The target is a glutaredoxin from Micrococcaceae, a member of a family of small redox proteins. Its sequence, which may be one domain of the protein, is: MALEVTVHTKDACGECVKTKNALNLRQVPHQTIHVADDQVEKIEQLRDIAEQMGVGATMPFVQVIDTTTGEAEQWFGHRPDKIVEHITTKRSRKQS

The site spans a helix, neighboring strands and a loop. The binder is a nanobody, numbered sequentially along its chain, and it starts as: EVQLVESGGGLVQAGGSLRLSCVASGIIRSLNVGAWYRQPPGNERDWVATILDILPAYADSVKGRFTVSRDNAKNTLYLQMNSLEPEDTATYYCWDQDNKIWGQGTLVTVSS

Backbone model:
């Protein structure tokens, strides 16, 4: 398996559900890491990452790495465009 | 302008440990997505490890032996290499995906 996909979620997160549904519809294996409300250090880390990226820390936080090349991408929020660009497109090339 | 400087390479006996450092210079964001690659003598450059801010990932051949980490305050990427084997002999390169730049490499030689 060439892609490792990780989805960080939180409680009561509609955008997290949308993202996981989009991945499941495309049969993309992924790991889910739930960030509980009491994980204060993890929440602050996510806020710091979003600030460094110049965006809001709106969950989910998605990370993708190609374990063949080491290329990596990450984003906050439900981003169908990013799923297509960094996950769906890469899987198509490897399956042809 | 961002520049990467690797250090920490050298000669070590099998079973030993080394810690590689990669320091990014410059004011621009650097090493938020950082990676280590290695090129064994006479072979192509292979991926070793990547850190995506808080999530490390590793090639199968180094899992459990190598640890990648980042010091945000120092713009420094580390590779802790334990239980080294002769097959780990290579020139190790730091890759800053944010800025798409390579370091010059540091040689690691593992003797039996």
């Amino acid at each position: 398996m060439a892609l490792e996909v990780t989805v960080h979620t939180k409680d009561a997160c509609g955008e997290c559900v949308k993202t996981k549904n989009a991945l499941n519809l495309r049969q993309v294996p992924h790991q889910t890491i739930h960030v509980a409300d009491d994980q204060v250090e993890k929440i602050e880390q996510l806020r710091d990452i979003a600030e460094q990226m110049g965006v809001g820390a709106t969950m989910p936080f998605v990370q993708v790495i190609d374990t063949t090349t080491g290329e990596a991408e990450q984003w906050f929020g439900h981003r169908p465009d990013k799923i297509v660009e960094h996950i769906t497109t890469k899987r198509s090339r490897k399956q042809s | 302008e961002v520049q990467l400087v690797e250090s920490g390479g050298g000669l070590v006996q099998a079973g030993g440990s080394l810690r590689l450092s990669c320091v990014a210079s410059g004011i621009i964001r650097s090493l938020n997505v950082g990676a280590w690659y290695r090129q064994p003598p006479g072979n192509e450059r292979d991926w070793v490890a990547t850190i995506l801010d808080i999530l490390p990932a590793y090639a199968d051949s180094v899992k459990g032996r190598f640890t990648v980490s980042r010091d945000n305050a120092k713009n420094t990427l580390y590779l802790q290499m334990n239980s080294l084997e002769p097959e780990d002999t290579a020139t190790y390169y730091c890759w800053d995906q944010d800025n798409k730049i390579w370091g010059q490499g540091t040689l690691v030689t593992v003797s039996s």

Every structure and outcome here is computed, and none has been measured.

At the start, CDR2 makes most of the contacts, with binder T50, L52 and A57 gathered around target I65. Framework residues Y37 and W47 meet the loop at target T69, CDR1 reaches target Q52, and Q97 of CDR3 hydrogen-bonds to the backbone of target A72.

Engineered into the starting design, N to D at position 32 and T to A at position 50 loosen predicted binding. Binder N32 only grazes target Q52, but T50 packs on target I65 and hydrogen-bonds to the backbone of G70. Alanine has no hydroxyl to offer, which may matter, though the variant has no reliable pose to inspect.

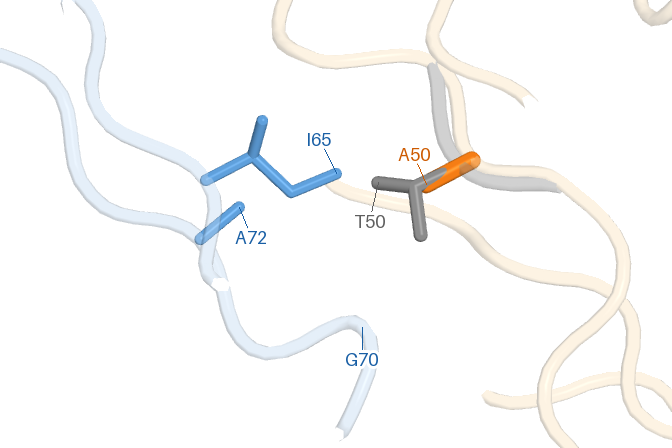
T to A at position 50, laid onto the earlier pose near target I65, G70 and A72, with the old side chain gray, the new one orange and target residues blue. In every panel, a dashed line is a polar contact in that particular model; the text follows the consensus of the predictions, so the two can differ.

The variant with R to Y at position 29 and A to N at position 57 is predicted to lose affinity. Binder R29 hydrogen-bonds to the backbone of target Q52, and A57 rests on target I65, a greasy neighbor for a polar asparagine. The variant cannot be placed with confidence, so either mutation could be responsible.

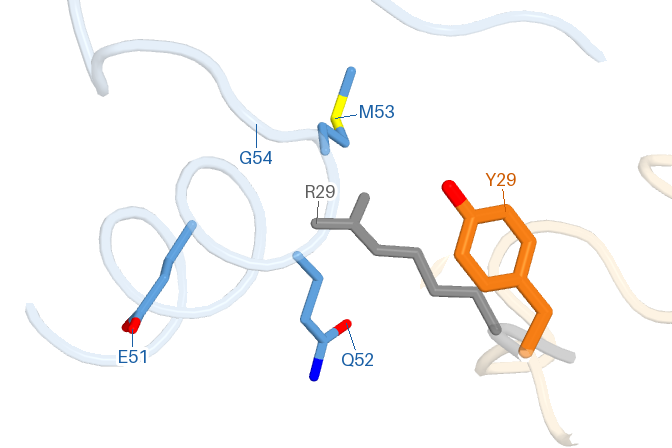
R to Y at position 29, laid onto the earlier pose near target Q52 and M53.

Next come T to V at position 50 and L to R at position 52. Predicted verdict: a large loss. No dependable pose emerges. Valine keeps threonine's shape without its hydroxyl, while arginine brings a charge to where leucine packs on target Q63, I65 and A72.

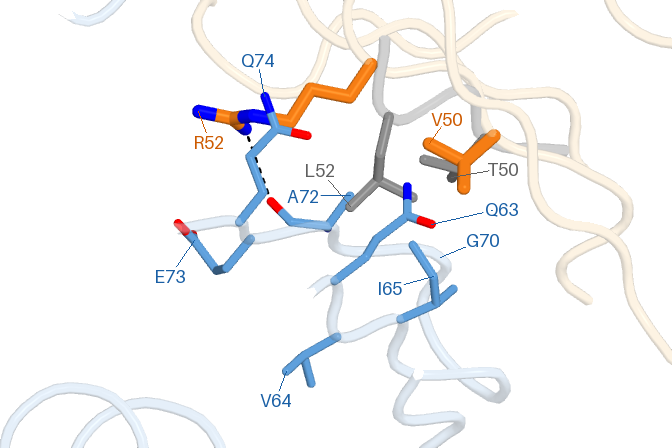
T to V at position 50 and L to R at position 52, near target Q63, I65, G70 and A72.

Together, R to L at position 29, I to T at position 54 and L to F at position 55 weaken modelled binding. The original residues touch target Q52, the helix at Q45 and I49, and the strands at T6 and Q63, respectively. With the new pose uncertain, the cause stays open.

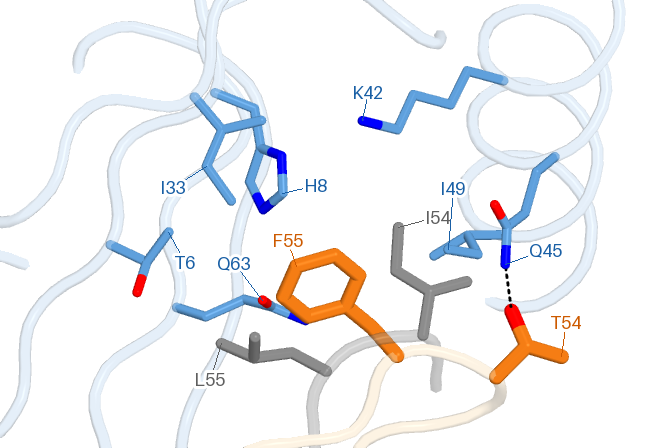
I to T at position 54 and L to F at position 55, near target T6, Q45, I49 and Q63.

The variant combining T to I at position 50, L to G at position 52 and I to D at position 54 loses much of its predicted affinity. It has no trustworthy pose. Glycine and aspartate remove two hydrophobic side chains, plausibly leaving too little to cover target I65 and I49.

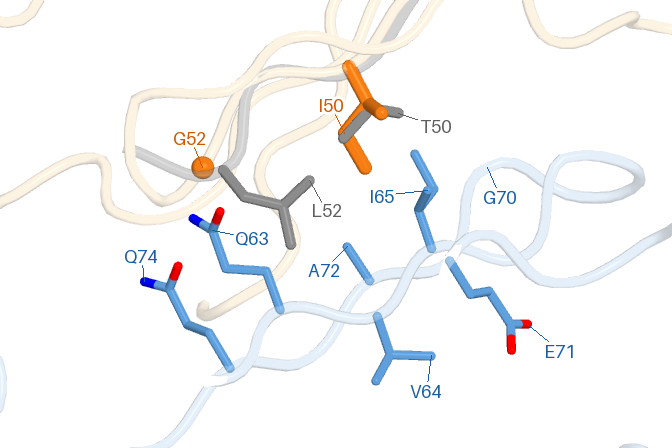
T to I at position 50 and L to G at position 52, laid onto the earlier pose near target Q63, I65 and A72.

Now take L to V at position 52 alone. Computed verdict: a loss. Valine is shorter and may reach less of the surface that leucine covers at target Q63, I65 and A72, but the model settles on no clear pose.

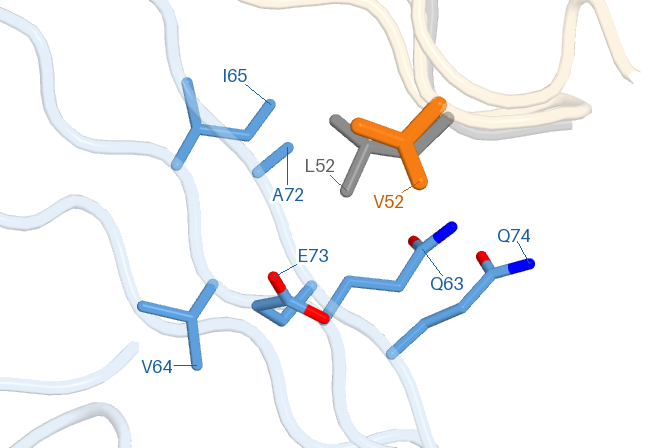
L to V at position 52, near target Q63, I65 and A72.

Built into the starting design, N to H at position 32, L to V at position 52 and L to K at position 55 greatly tighten predicted binding. Where asparagine made glancing contact, binder H32 packs on target Q52 and M53 and hydrogen-bonds to Q74. Binder V52 keeps the backbone hydrogen bond to target Q63 and packs on I65, A72 and Q74. Binder K55 trades leucine's packing for a hydrogen bond to target Q31. Nearby, binder V33 gains contact with target A72, while R29 stops packing on target Q52.

Because valine alone did worse, the gain evidently needs one or both of its companions. All three mutations carry forward as the best design so far.

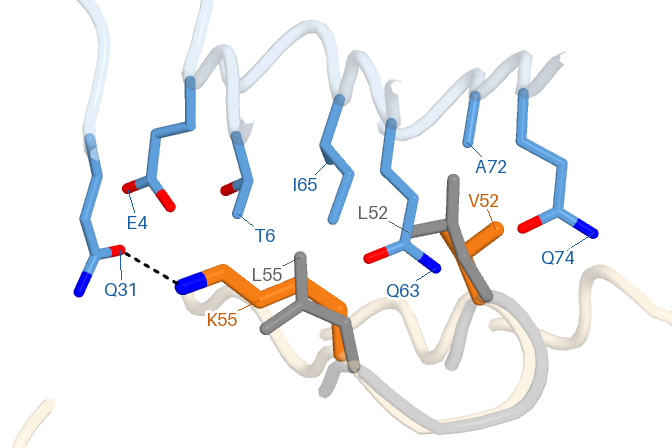
L to V at position 52 and L to K at position 55, near target Q31, Q63, I65 and Q74.

The variant with I to S at position 54 and A to H at position 57 drops sharply in predicted affinity. Serine loses isoleucine's light contacts, while binder H57 keeps target I65 and adds a hydrogen bond to E4. The pose shifts, and binder D53 gains a salt bridge to target K42, but binder H32 leaves target Q52 and M53. The new polar contacts apparently do not repay the lost packing.

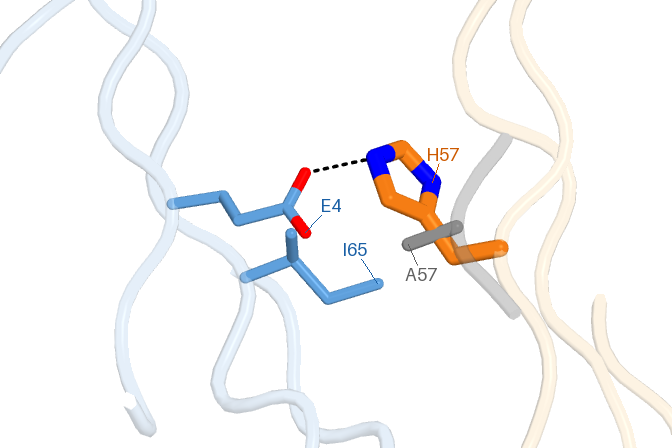
A to H at position 57, near target E4 and I65.

Consider H to M at position 32 with V to Y at position 52. Modelled verdict: a large loss. Tyrosine keeps valine's contacts and adds packing on target Q63. Methionine, however, holds only target Q52, giving up M53 and the hydrogen bond to Q74, and binder V33 loses target A72. A looser CDR1 is one possible explanation.

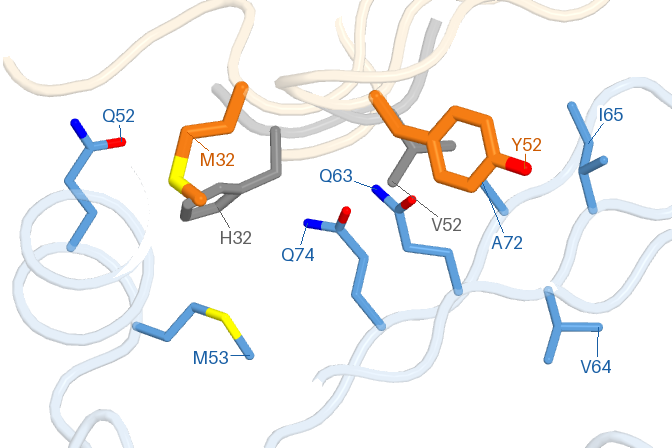
H to M at position 32 and V to Y at position 52, near target Q52, M53, Q63 and Q74.

Introduced into the best design so far, H to Q at position 32, V to A at position 52 and A to K at position 57 greatly loosen predicted binding. The pose is unresolved. The histidine ring is gone, and both residues beside target I65 change, one shrinking and the other becoming long and charged.

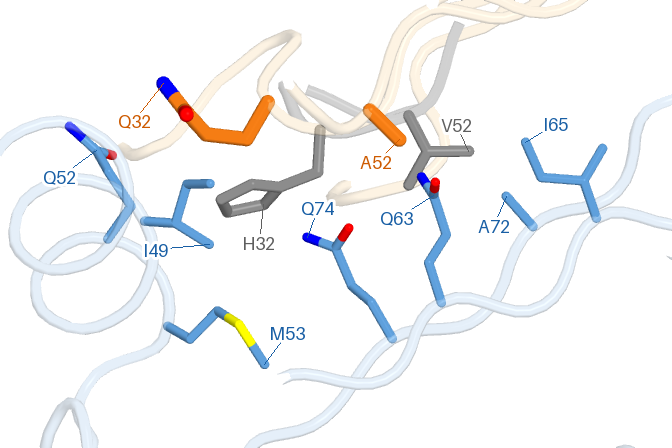
H to Q at position 32 and V to A at position 52, near target Q52, M53, I65 and A72.

The variant with D to S at position 53 and K to A at position 55 is expected to lose considerable affinity. Serine preserves aspartate's contacts with target I49 and Q74. Alanine loses the hydrogen bond to target Q31 and only brushes the strands, and binder T50 comes off target I65. This hints that position 55 needs reach, though the two mutations are not separated.

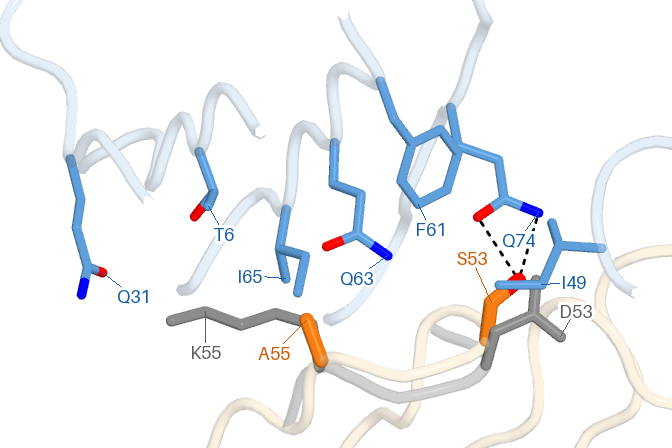
D to S at position 53 and K to A at position 55, near target Q31, I49 and Q74.

Next are H to S at position 32, D to N at position 53 and I to L at position 54. Predicted verdict: a loss. Binder S32 and N53 both still hydrogen-bond to target Q74, and L54 remains marginal. What disappears is packing, by position 32 on target Q52 and M53 and by binder T50 on target I65, so hydrogen bonds alone seem insufficient.

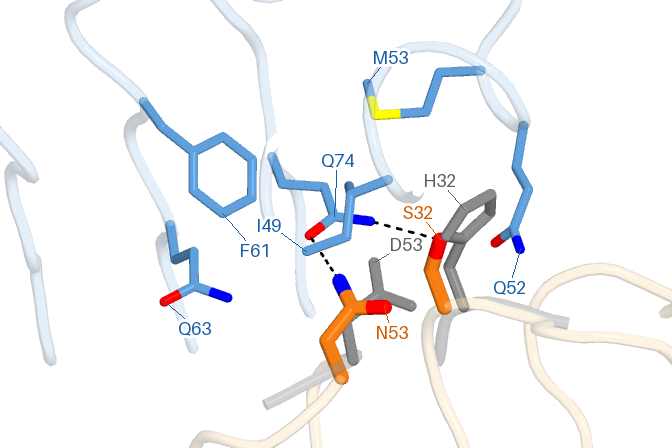
H to S at position 32 and D to N at position 53, near target Q52, M53 and Q74.

Combined, H to N at position 32, V to T at position 33 and D to N at position 53 greatly weaken computed binding. Binder N32 hydrogen-bonds to target Q52 in place of packing there, and the more polar T33 hardly meets target A72. Binder N53 stays on target I49, but both hydrogen bonds to target Q74 are gone, which may add to the cost.

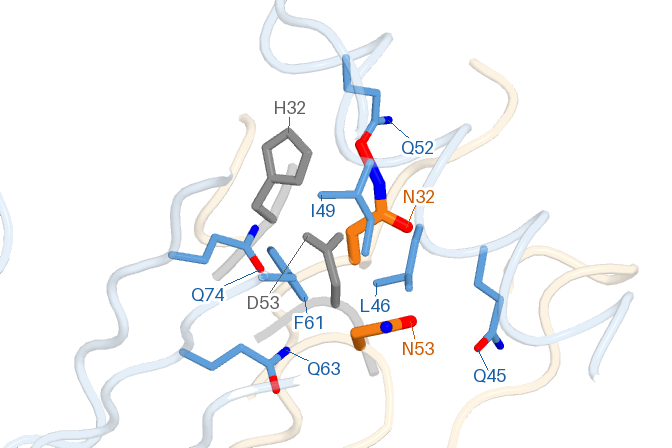
H to N at position 32 and D to N at position 53, near target I49, Q52 and Q74.

The variant with V to P at position 52, D to I at position 53 and A to L at position 57 loses a great deal of predicted affinity. Proline has no backbone NH to donate, and the hydrogen bond to target Q63 vanishes. In a shifted pose, binder I53 packs on target Q45, L46, I49 and F61, and binder L57 on target E4 and I65. That extra surface seems not to offset the lost bonds to target Q63 and Q74 and the lost packing on M53 and A72.

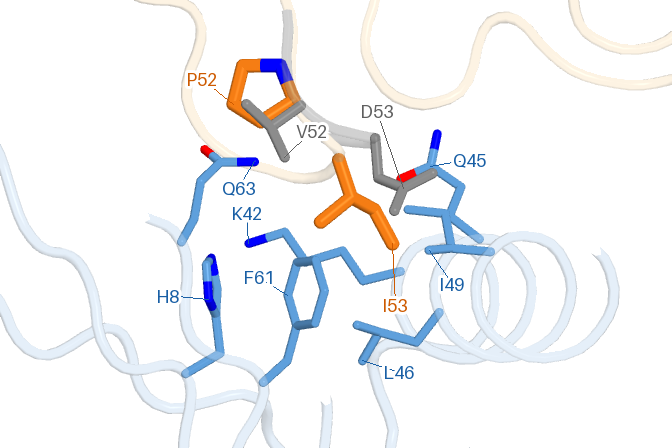
V to P at position 52 and D to I at position 53, with the old binder laid onto the new pose near target L46, I49, F61 and Q63.

Now try S to P at position 30 and L to M at position 31. Computed verdict: a gain. Proline packs on target Q52, which serine only skimmed, and its ring may steady CDR1. Neither residue at position 31 makes lasting contact, so its share is unknown. Both mutations join the best design so far.

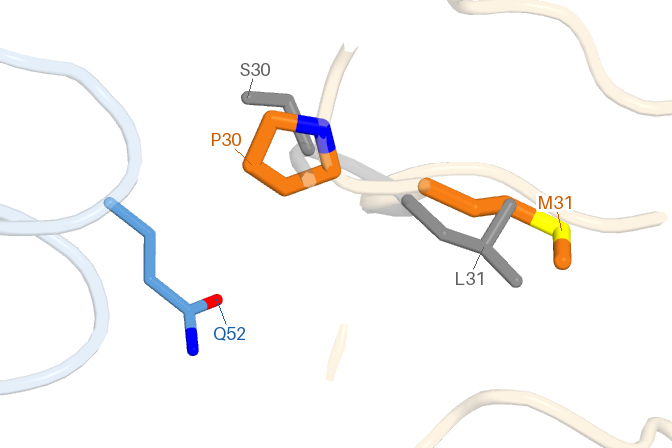
S to P at position 30 and L to M at position 31, near target Q52.

Added to that design, T to M at position 50, V to P at position 52 and I to V at position 54 sharply loosen predicted binding. No convincing pose results. Methionine lacks the hydroxyl that suits the backbone of target G70, and proline again threatens the bond to target Q63.

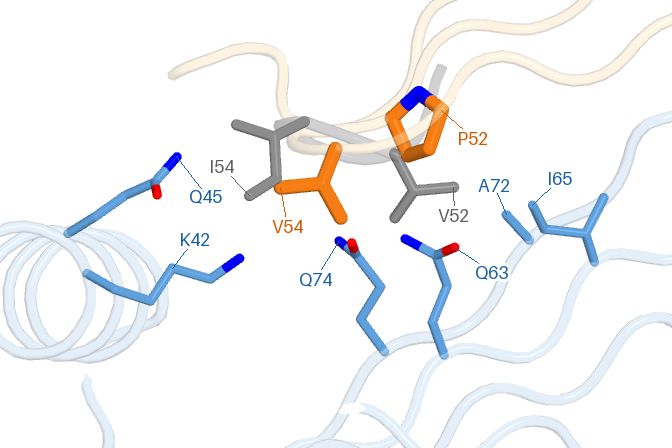
V to P at position 52 and I to V at position 54, near target Q45, Q63 and I65.

The variant with H to S at position 32 and A to N at position 57 falls steeply in modelled affinity. Its placement is uncertain, but small, polar serine is probably a poor substitute for a ring against target Q52 and M53, and asparagine may sit badly on target I65.

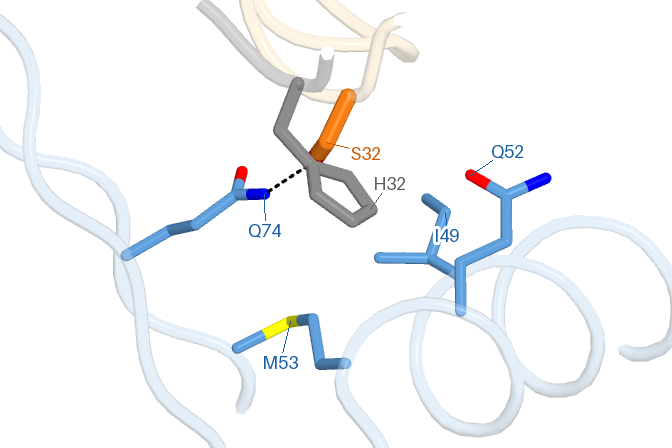
H to S at position 32, near target Q52 and M53.

Consider V to I at position 52, I to V at position 54 and K to I at position 55. Predicted verdict: a large loss. Binder I52 keeps packing but loses the backbone bond to target Q63, V54 stays on target Q45, and I55 swaps the bond to target Q31 for packing on H8, F61 and Q63. The pose shifts, taking binder P30 and H32 off the helix, which may outweigh the new contacts.

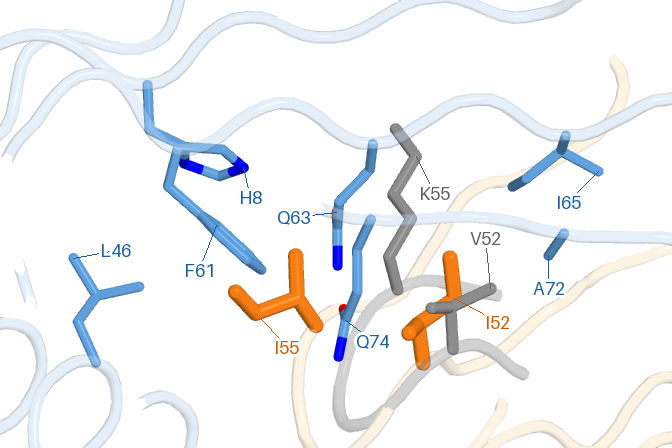
V to I at position 52 and K to I at position 55, near target H8, F61, Q63 and I65.

Engineered into the best design so far, P to T at position 56 tightens predicted binding and is kept. Both residues only brush target E4 and I65, so the effect looks indirect. Binder I54 gains packing on target H8, and binder K55 leaves target Q31 to lie on E4 and T6. Removing proline's constraint may let CDR2 settle onto the strands.

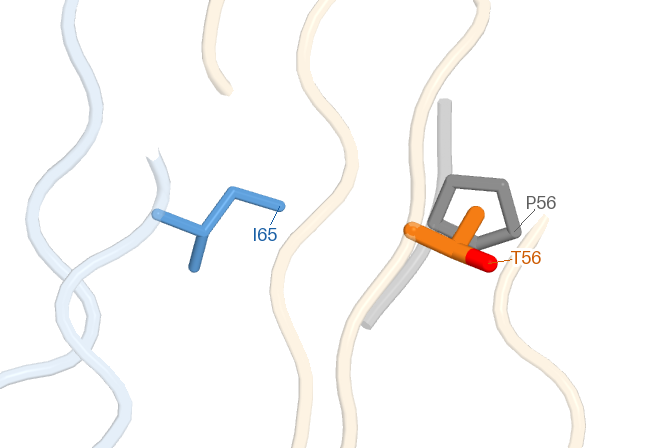
P to T at position 56, near target I65.

This variant is the best overall, with a confidently modelled interface and predicted binding far stronger than at the start. It carries P30, M31, H32, V52, K55 and T56: EVQLVESGGGLVQAGGSLRLSCVASGIIRPMHVGAWYRQPPGNERDWVATIVDIKTAYADSVKGRFTVSRDNAKNTLYLQMNSLEPEDTATYYCWDQDNKIWGQGTLVTVSS

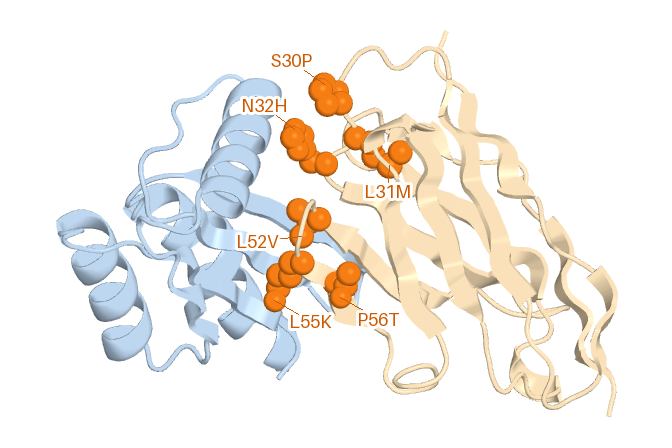
The final complex, with the target pale blue, the binder pale orange and side chains that differ from the start shown as orange spheres.

For this target, the predictions favor a binder that holds the helix and strands together. In CDR1, they favor histidine at position 32 against target Q52 and M53, and valine at 33 on target A72. In CDR2, they favor compact residues around target I65: threonine at 50, which also bonds to the backbone of target G70, valine at 52 with its backbone bonded to target Q63, and alanine at 57. Binder D53 supplies a polar partner for target Q74, and hydrophobic I54 covers target H8, Q45, I49 and F61. Binder K55 lies along the strands and hydrogen-bonds to target T6, with threonine preferred to proline beside it at 56. Binder Y37, W47 and Q97 complete the interface from target T67 to A72.

The predictions argue against replacing binder H32 or T50, putting proline at 52, enlarging position 57, or buying new contacts at the price of CDR1's hold on the helix. Most of these lessons come from combined mutations, and valine at 52 shows how much a residue's predicted value can depend on the others around it.